# Swaps in a minibinder against a Novosphingobium nuclear transport factor 2 family protein

The binder covered a surface of this nuclear transport factor 2 family protein where helices, strands and loops together present aromatic rings, methionines and scattered charged side chains.

Target sequence: MADSDIIELNQLAFRYAAAVDACDVDAFLGVFHPDARLRSYHPDTEEPFADLSGHEQLASIPNTMRGMYRHTAHMMTNHLVEVDGDSASGQVLCTARHLSNDIRQPNSMNVIIRYIDRYERRGGSWKIADRQIRFLWSERHEVTDSGMGREKGE

The starting design was a 91-residue minibinder that met this surface mainly through helices 1, 3 and 4 and its C-terminal tail.

Starting sequence: GKVYTSKEKIEKYAKFFEKLNKIEEKYKDKEVTPENLEKVKKELIKLAKEELSFNASVNPDKGVNVLVKVLDKRGQFKGLVDLFDMMLANA

Modelled complex:
Amino acid sequence: MADSDIIELNQLAFRYAAAVDACDVDAFLGVFHPDARLRSYHPDTEEPFADLSGHEQLASIPNTMRGMYRHTAHMMTNHLVEVDGDSASGQVLCTARHLSNDIRQPNSMNVIIRYIDRYERRGGSWKIADRQIRFLWSERHEVTDSGMGREKGE
Amino acid sequence: GKVYTSKEKIEKYAKFFEKLNKIEEKYKDKEVTPENLEKVKKELIKLAKEELSFNASVNPDKGVNVLVKVLDKRGQFKGLVDLFDMMLANA
């Protein structure tokens, strides 16, 4: 039973990442309970720069991301979960890569992120009840293929 | 609310980041003092209000206030573009 819950919670983290990368608002909201809270922090800070509650406010995340980058890839790893009945806590490490739209100097902005999560199972489904997004550091790399010619003929 | 196309959003973000890079270049070698932190704060808020107002999800006052505290703690203005980029890439 705990093994099955851990697998489902791993998939929940992957569905979050896939929804963000697709800028799919419905899929993104679907990984959160309707009353979920999300707080985001710059590296080494205790004051969040964002504090969002509920689907209406959470939708701002994919809506803000749409149009910022050519592509993104949120690669979720090292998911540690502790399940207690219909409640669980977890942490996830993410390498989030963001391919720029800058055609003159294409680059990837890469961020290491730790998610600190609380999950709840309601009506047979595990979803995120509380997520802290803790940005740890970023780096920027030049890339050789940005995909910048694709907007023509879309 | 006005609705913007994907191409329009791409152009607006490109203009924003171009100007943001210019702000970092202006300050990257300057001493981190209360006066310089206040100048950067005002420039960042003004830029966000001018260039990111198309995105109702952006709250420049709160985000920039926290960002400037990070610059102060680091003791340098270098990296402000990356911090702002990271803050907007909030996922």

All structures were computer models, and every effect on binding was predicted from them rather than measured. Each mutant was made by swapping binder residues in the best design so far.

## Aspartate 85 to tryptophan and methionine 86 to isoleucine

With these helix 4 swaps, the binder's affinity was predicted to fall. Asp85 had hydrogen-bonded to target Tyr69 and formed a salt bridge with target Arg140, whereas tryptophan merely rested against the tyrosine. Ile86 kept target Val111 and Phe135 but lost Pro43. The missing polar bonds were a plausible cause, though neither swap was tested alone.

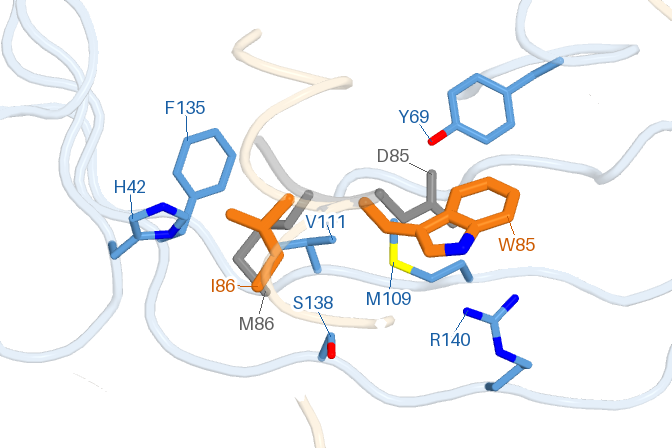
Aspartate 85 to tryptophan and methionine 86 to isoleucine, with old side chains gray, new ones orange, and target residues including Tyr69, Phe135 and Arg140 blue. Each close-up shows one of several predicted models, with close polar atoms joined by dashes; a bond that most other predictions lack is treated as absent in the text.

## Methionine 86 to glutamate

This mutant had far lower predicted affinity than the starting design. Met86 had lain against target Pro43, Val111 and Phe135, and with glutamate the binder could not be placed reliably. A charge was probably costly among those nonpolar groups unless it could reach a polar partner.

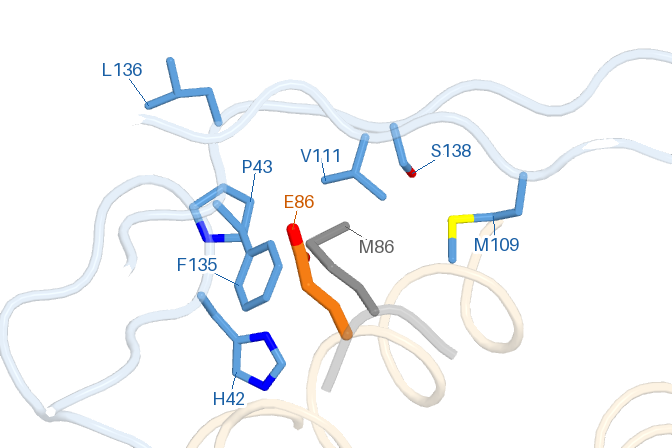
Methionine 86 to glutamate, laid onto the earlier pose beside target Pro43, Val111 and Phe135.

## Aspartate 82 to leucine

For this swap, the predicted outcome was little change in affinity. On helix 4, Leu82 gave up a salt bridge to target Arg140 and instead packed against that arginine and target Met109, Ser138 and Glu139, apparently an even trade.

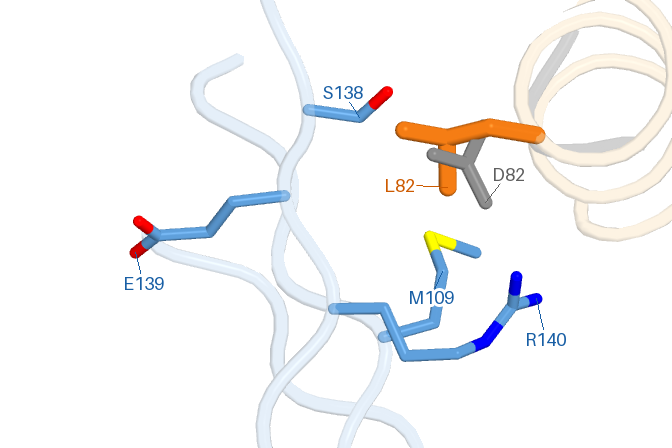
Aspartate 82 to leucine, near target Met109 and Arg140.

## Leucine 67 to valine and alanine 89 to valine

When the binder carried both valines, its computed affinity fell sharply. Position 67, on helix 3, only grazed target His42 with either side chain. In the tail, Val89 kept target Tyr69 but exchanged His98 for Phe135. Its branched shape may have fitted poorly, although the shorter residue at 67 could also have loosened the binder's own packing.

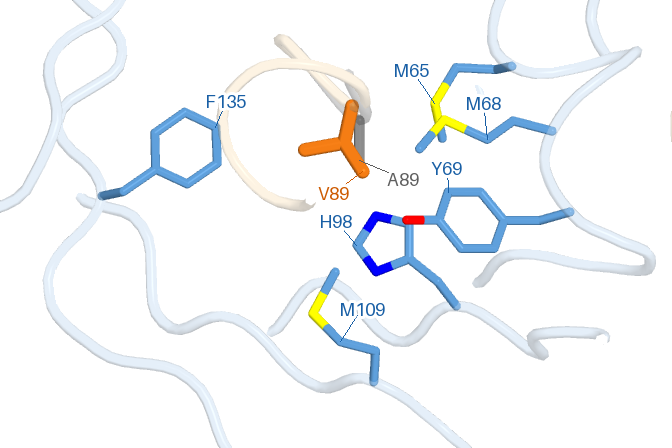
Alanine 89 to valine, among target Tyr69, His98 and Phe135.

## Methionine 86 to phenylalanine

This mutant showed higher predicted affinity and became the best design so far. Phe86 retained target Val111 and Phe135, released Pro43, and added His42 and Ser138. A broad, rigid ring probably filled this largely nonpolar site better than flexible methionine. Elsewhere, binder Ser57 gained a hydrogen bond to target Ser60, while binder Ile10 left target Asn101.

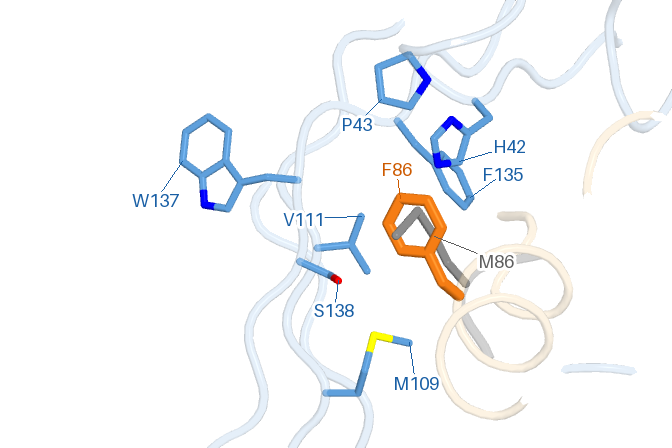
Methionine 86 to phenylalanine, with target His42, Val111, Phe135 and Ser138.

## Aspartate 85 to glutamate and asparagine 90 to proline

The prediction for this pair was essentially unchanged affinity, and it was not kept. Glu85 preserved the bonds to target Tyr69 and Arg140 through its side chain and added packing on Met68 and Met109. In the tail, Pro90 touched target Ser40 but lost asparagine's hydrogen bond to it and the contact with target Phe49. Gain and loss may have cancelled.

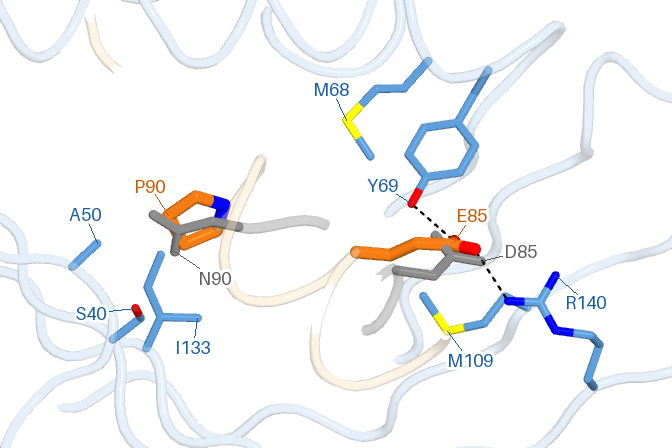
Aspartate 85 to glutamate and asparagine 90 to proline, with target Ser40, Tyr69 and Arg140.

## Serine 57 to tyrosine and asparagine 90 to methionine

With these swaps, affinity was expected to drop steeply, and no dependable bound arrangement emerged. Both positions lay in loops, where Ser57 had hydrogen-bonded to target Ser60 and Asn90 to target Ser40. Larger side chains may have crowded either site.

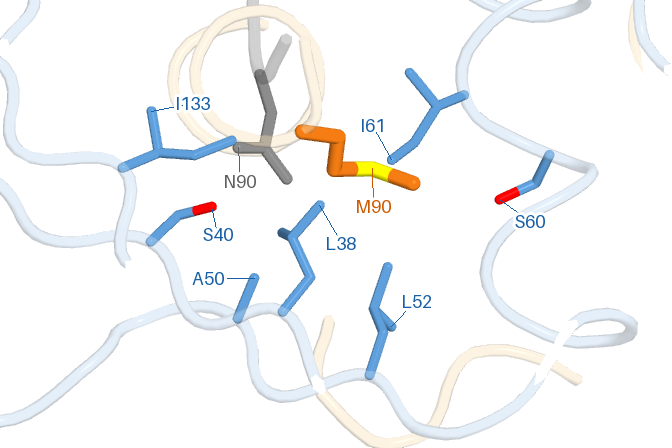
Asparagine 90 to methionine, near target Ser40, Ala50 and Ile61.

## Tyrosine 13 to tryptophan and aspartate 82 to histidine

This mutant's modelled affinity was far below that of the best design so far. On helix 1, Trp13 still lay on target Gly67 and Met68 and added a hydrogen bond to the glycine's backbone. His82 replaced the salt bridge to target Arg140 with a hydrogen bond to target Ser138. Binder Ser6, Ile10 and Asn55 all lost contacts with the target helix bearing Gly67. Since leucine at 82 had shed the same bridge harmlessly, the bulky tryptophan was a reasonable but unproven suspect.

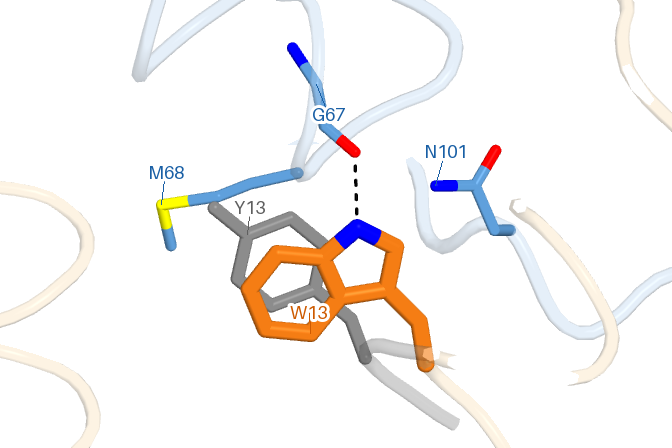
Tyrosine 13 to tryptophan, with the old binder laid onto the new pose beside target Gly67 and Met68.

## Tyrosine 13 to leucine and alanine 91 to asparagine

Here the predicted outcome was a large loss of affinity. Leu13 stayed on target Gly67 and Met68. The terminal Asn91 kept its backbone bonds to target Tyr16 and Tyr115, lost Val20, and hydrogen-bonded to His74 and His98. Those new bonds may not have repaid the cost of stripping water from an amide, and removing the ring at 13 may also have mattered.

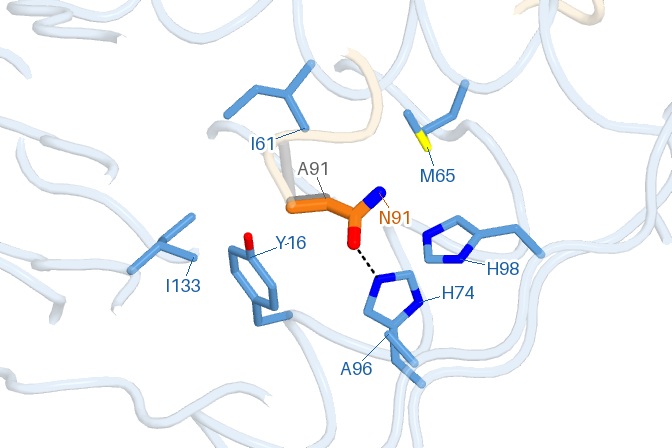
Alanine 91 to asparagine, among target Tyr16, His74 and His98.

## Lysine 7 to serine and alanine 89 to leucine

A binder carrying these swaps was predicted to lose affinity. Lys7, on helix 1, had only brushed the target's C-terminus, and serine made no lasting contact. Leu89 added target Met65 and Phe135 to alanine's partners, but binder Lys62 and Asn90 both left target Phe49. Extra bulk in the tail may have shifted other contacts.

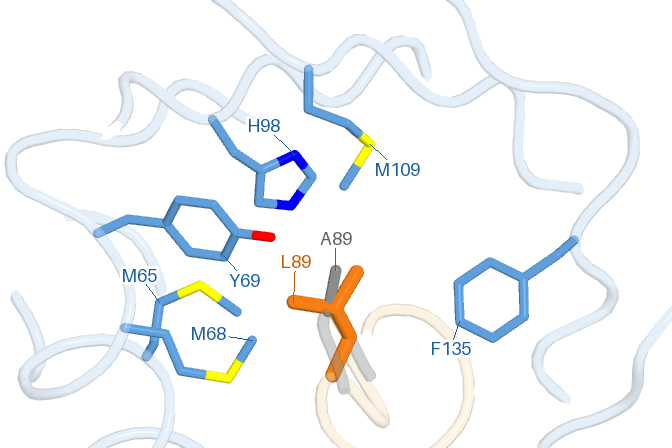
Alanine 89 to leucine, with target Met65, Tyr69, His98 and Phe135.

## Phenylalanine 86 to methionine and alanine 89 to aspartate

This mutant was similar in computed affinity to the best design so far, which stayed in place. Met86 lacked the ring's contact with target His42, while Asp89 hydrogen-bonded to target Tyr69 and His98. Because methionine had earlier ranked below phenylalanine, those bonds may have made up the difference.

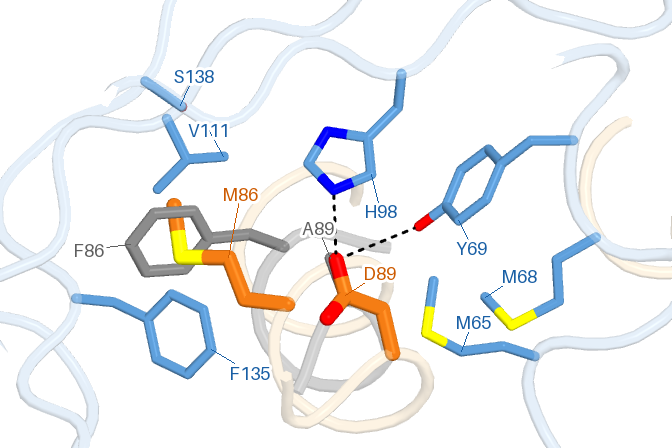
Phenylalanine 86 to methionine and alanine 89 to aspartate, near target Tyr69, His98 and Phe135.

## Lysine 62 to methionine and aspartate 85 to glutamate

The predicted outcome was a gain of affinity, and both swaps were carried forward. On helix 3, Lys62 had touched only target Phe49, whereas methionine lay along the whole stretch from Pro48 to Asp51. The longer Glu85 reached target Met109 while still bonding to Tyr69 and Arg140. Added packing at either site could have explained the gain.

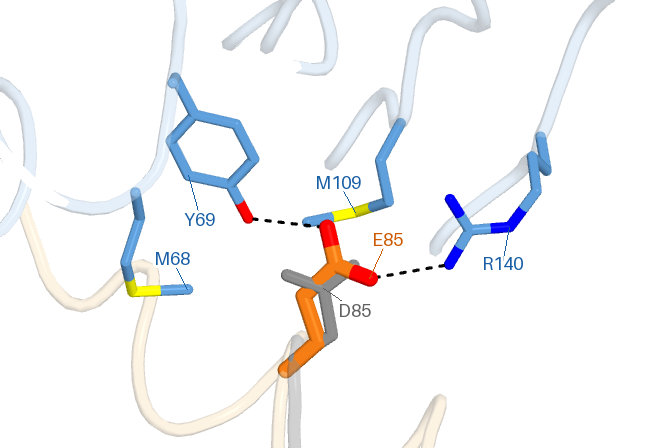
Aspartate 85 to glutamate, with target Tyr69, Met109 and Arg140.

## Alanine 56 to lysine and valine 70 to isoleucine

With this pair, affinity was predicted to hold steady, and neither swap was kept. Loop residue Lys56 formed a salt bridge with target Glu56, and Ile70 on helix 3 touched target Thr45 as well as His42. Salt bridges open to water often add little, which may have been the case here.

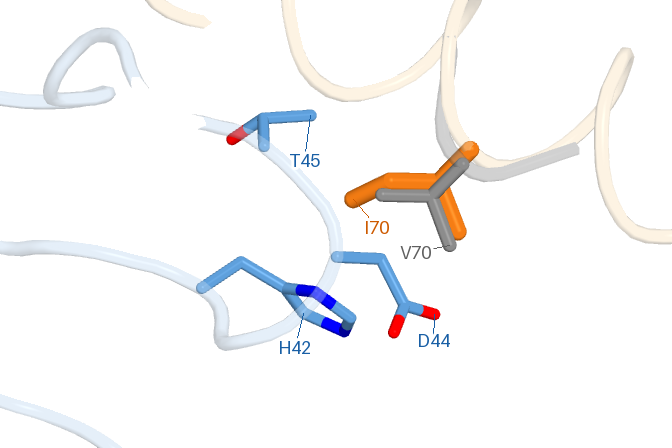
Valine 70 to isoleucine, beside target His42, Asp44 and Thr45.

## Tyrosine 13 to histidine and phenylalanine 86 to glutamate

This mutant roughly matched the best design so far in modelled affinity and did not replace it. His13 kept target Gly67 and Met68 and hydrogen-bonded to the backbone of Thr64 and Arg66. Glu86 left target Val111 and Phe135 for a hydrogen bond with Ser138 and a salt bridge with Arg140. These polar partners, or compensation from His13, may explain why glutamate was tolerated here but not in the starting design.

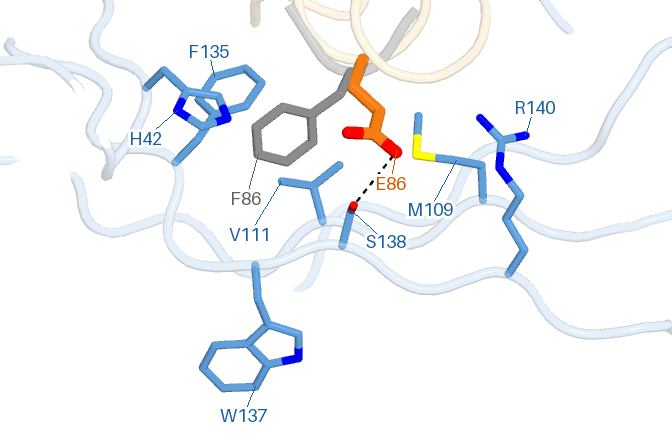
Phenylalanine 86 to glutamate, with target Phe135, Ser138 and Arg140.

## Lysine 9 to leucine and glycine 63 to methionine

For these swaps the prediction was increased affinity, making this the best design so far. Two marginal contacts became firmer: Leu9 on helix 1 settled against target Asn63, and Met63 on helix 3 against target Phe49. Binder Tyr4 and Ser6 also gained hydrogen bonds to target Arg66. Removing a positive charge near that arginine, or replacing a flexible glycine within a helix, may have helped too.

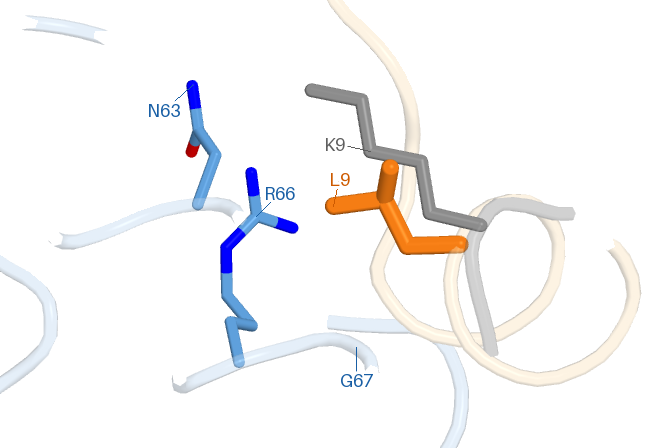
Lysine 9 to leucine, near target Asn63, Arg66 and Gly67.

## Serine 57 to leucine and methionine 63 to arginine

When the binder carried these swaps, its predicted affinity fell. Ser57 had rested on target Leu52, but leucine found no stable partner, and neighbouring binder Ala56 lost its backbone bond to target Ser60. Arg63 still lay on target Phe49, so a disturbed loop was plausible, though the new charge could have contributed.

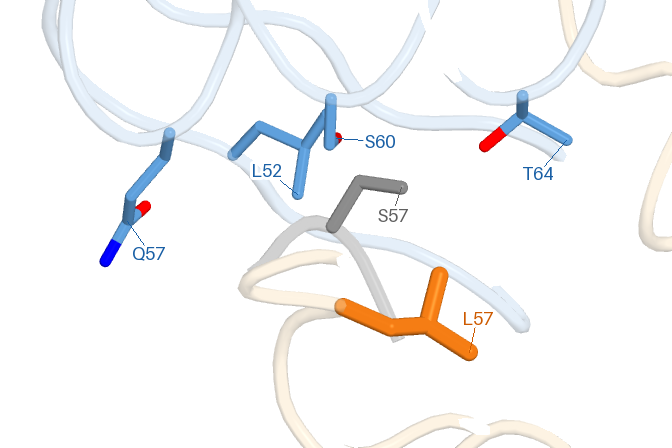
Serine 57 to leucine, beside target Leu52 and Ser60.

## Alanine 56 to glycine

This mutant had about the same computed affinity as the best design so far and was not kept. Position 56 bonded to target Ser60 through its backbone, which glycine preserved, so the methyl group seemed dispensable.

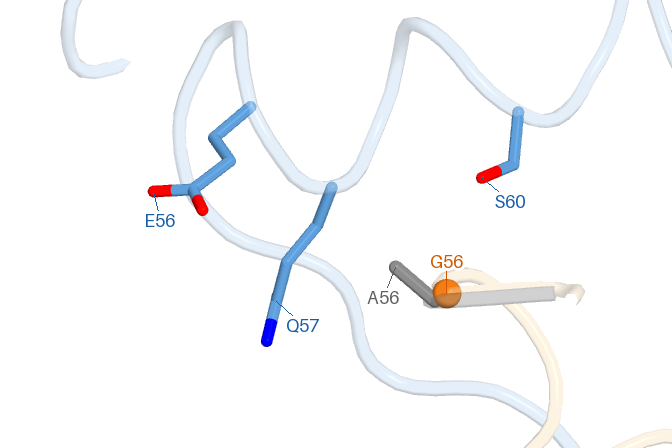
Alanine 56 to glycine, near target Glu56, Gln57 and Ser60.

## The best design and what the predictions favored

The top-ranked design combined lysine 9 to leucine, lysine 62 to methionine, glycine 63 to methionine, aspartate 85 to glutamate and methionine 86 to phenylalanine. Its interface was modelled with confidence, and its predicted affinity was far above that of the start.

Final sequence: GKVYTSKELIEKYAKFFEKLNKIEEKYKDKEVTPENLEKVKKELIKLAKEELSFNASVNPDMMVNVLVKVLDKRGQFKGLVDLFEFMLANA

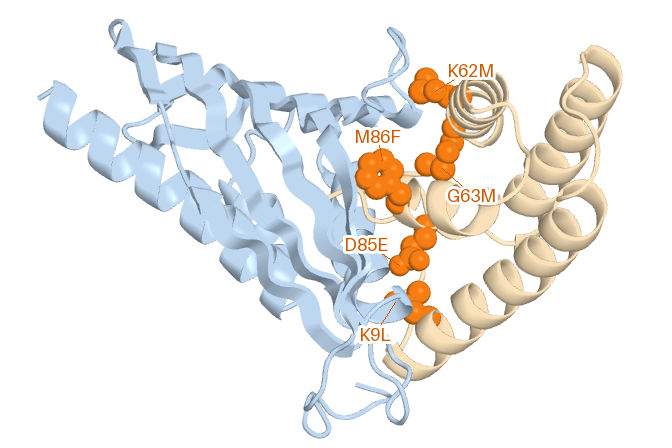
The final complex, with the target pale blue, the binder pale orange and side chains that differ from the start as orange spheres.

On binder helix 4, the predictions favored phenylalanine at 86 against target Val111 and Phe135, the only gain isolated by a single swap, and an acid at 85 linking target Tyr69 and Arg140. Paired swaps supported methionines at binder positions 62 and 63 over target Phe49, and leucine at 9 against target Asn63. The favored tail was compact: Ala89 against target Tyr69 and His98, Asn90 bonded to target Ser40, and Ala91 bonded through its backbone to target Tyr16 and Tyr115. Binder positions 56 and 70 tolerated the swaps tried, as did 82 with leucine and 89 with aspartate.

The predictions disfavored mutants with bulky residues at binder position 57, valine or leucine at 89, asparagine at 91, or tryptophan at 13 or 85, although each came with a second swap. Glutamate at 86 was risky, being tolerated only in a mutant where it reached polar partners.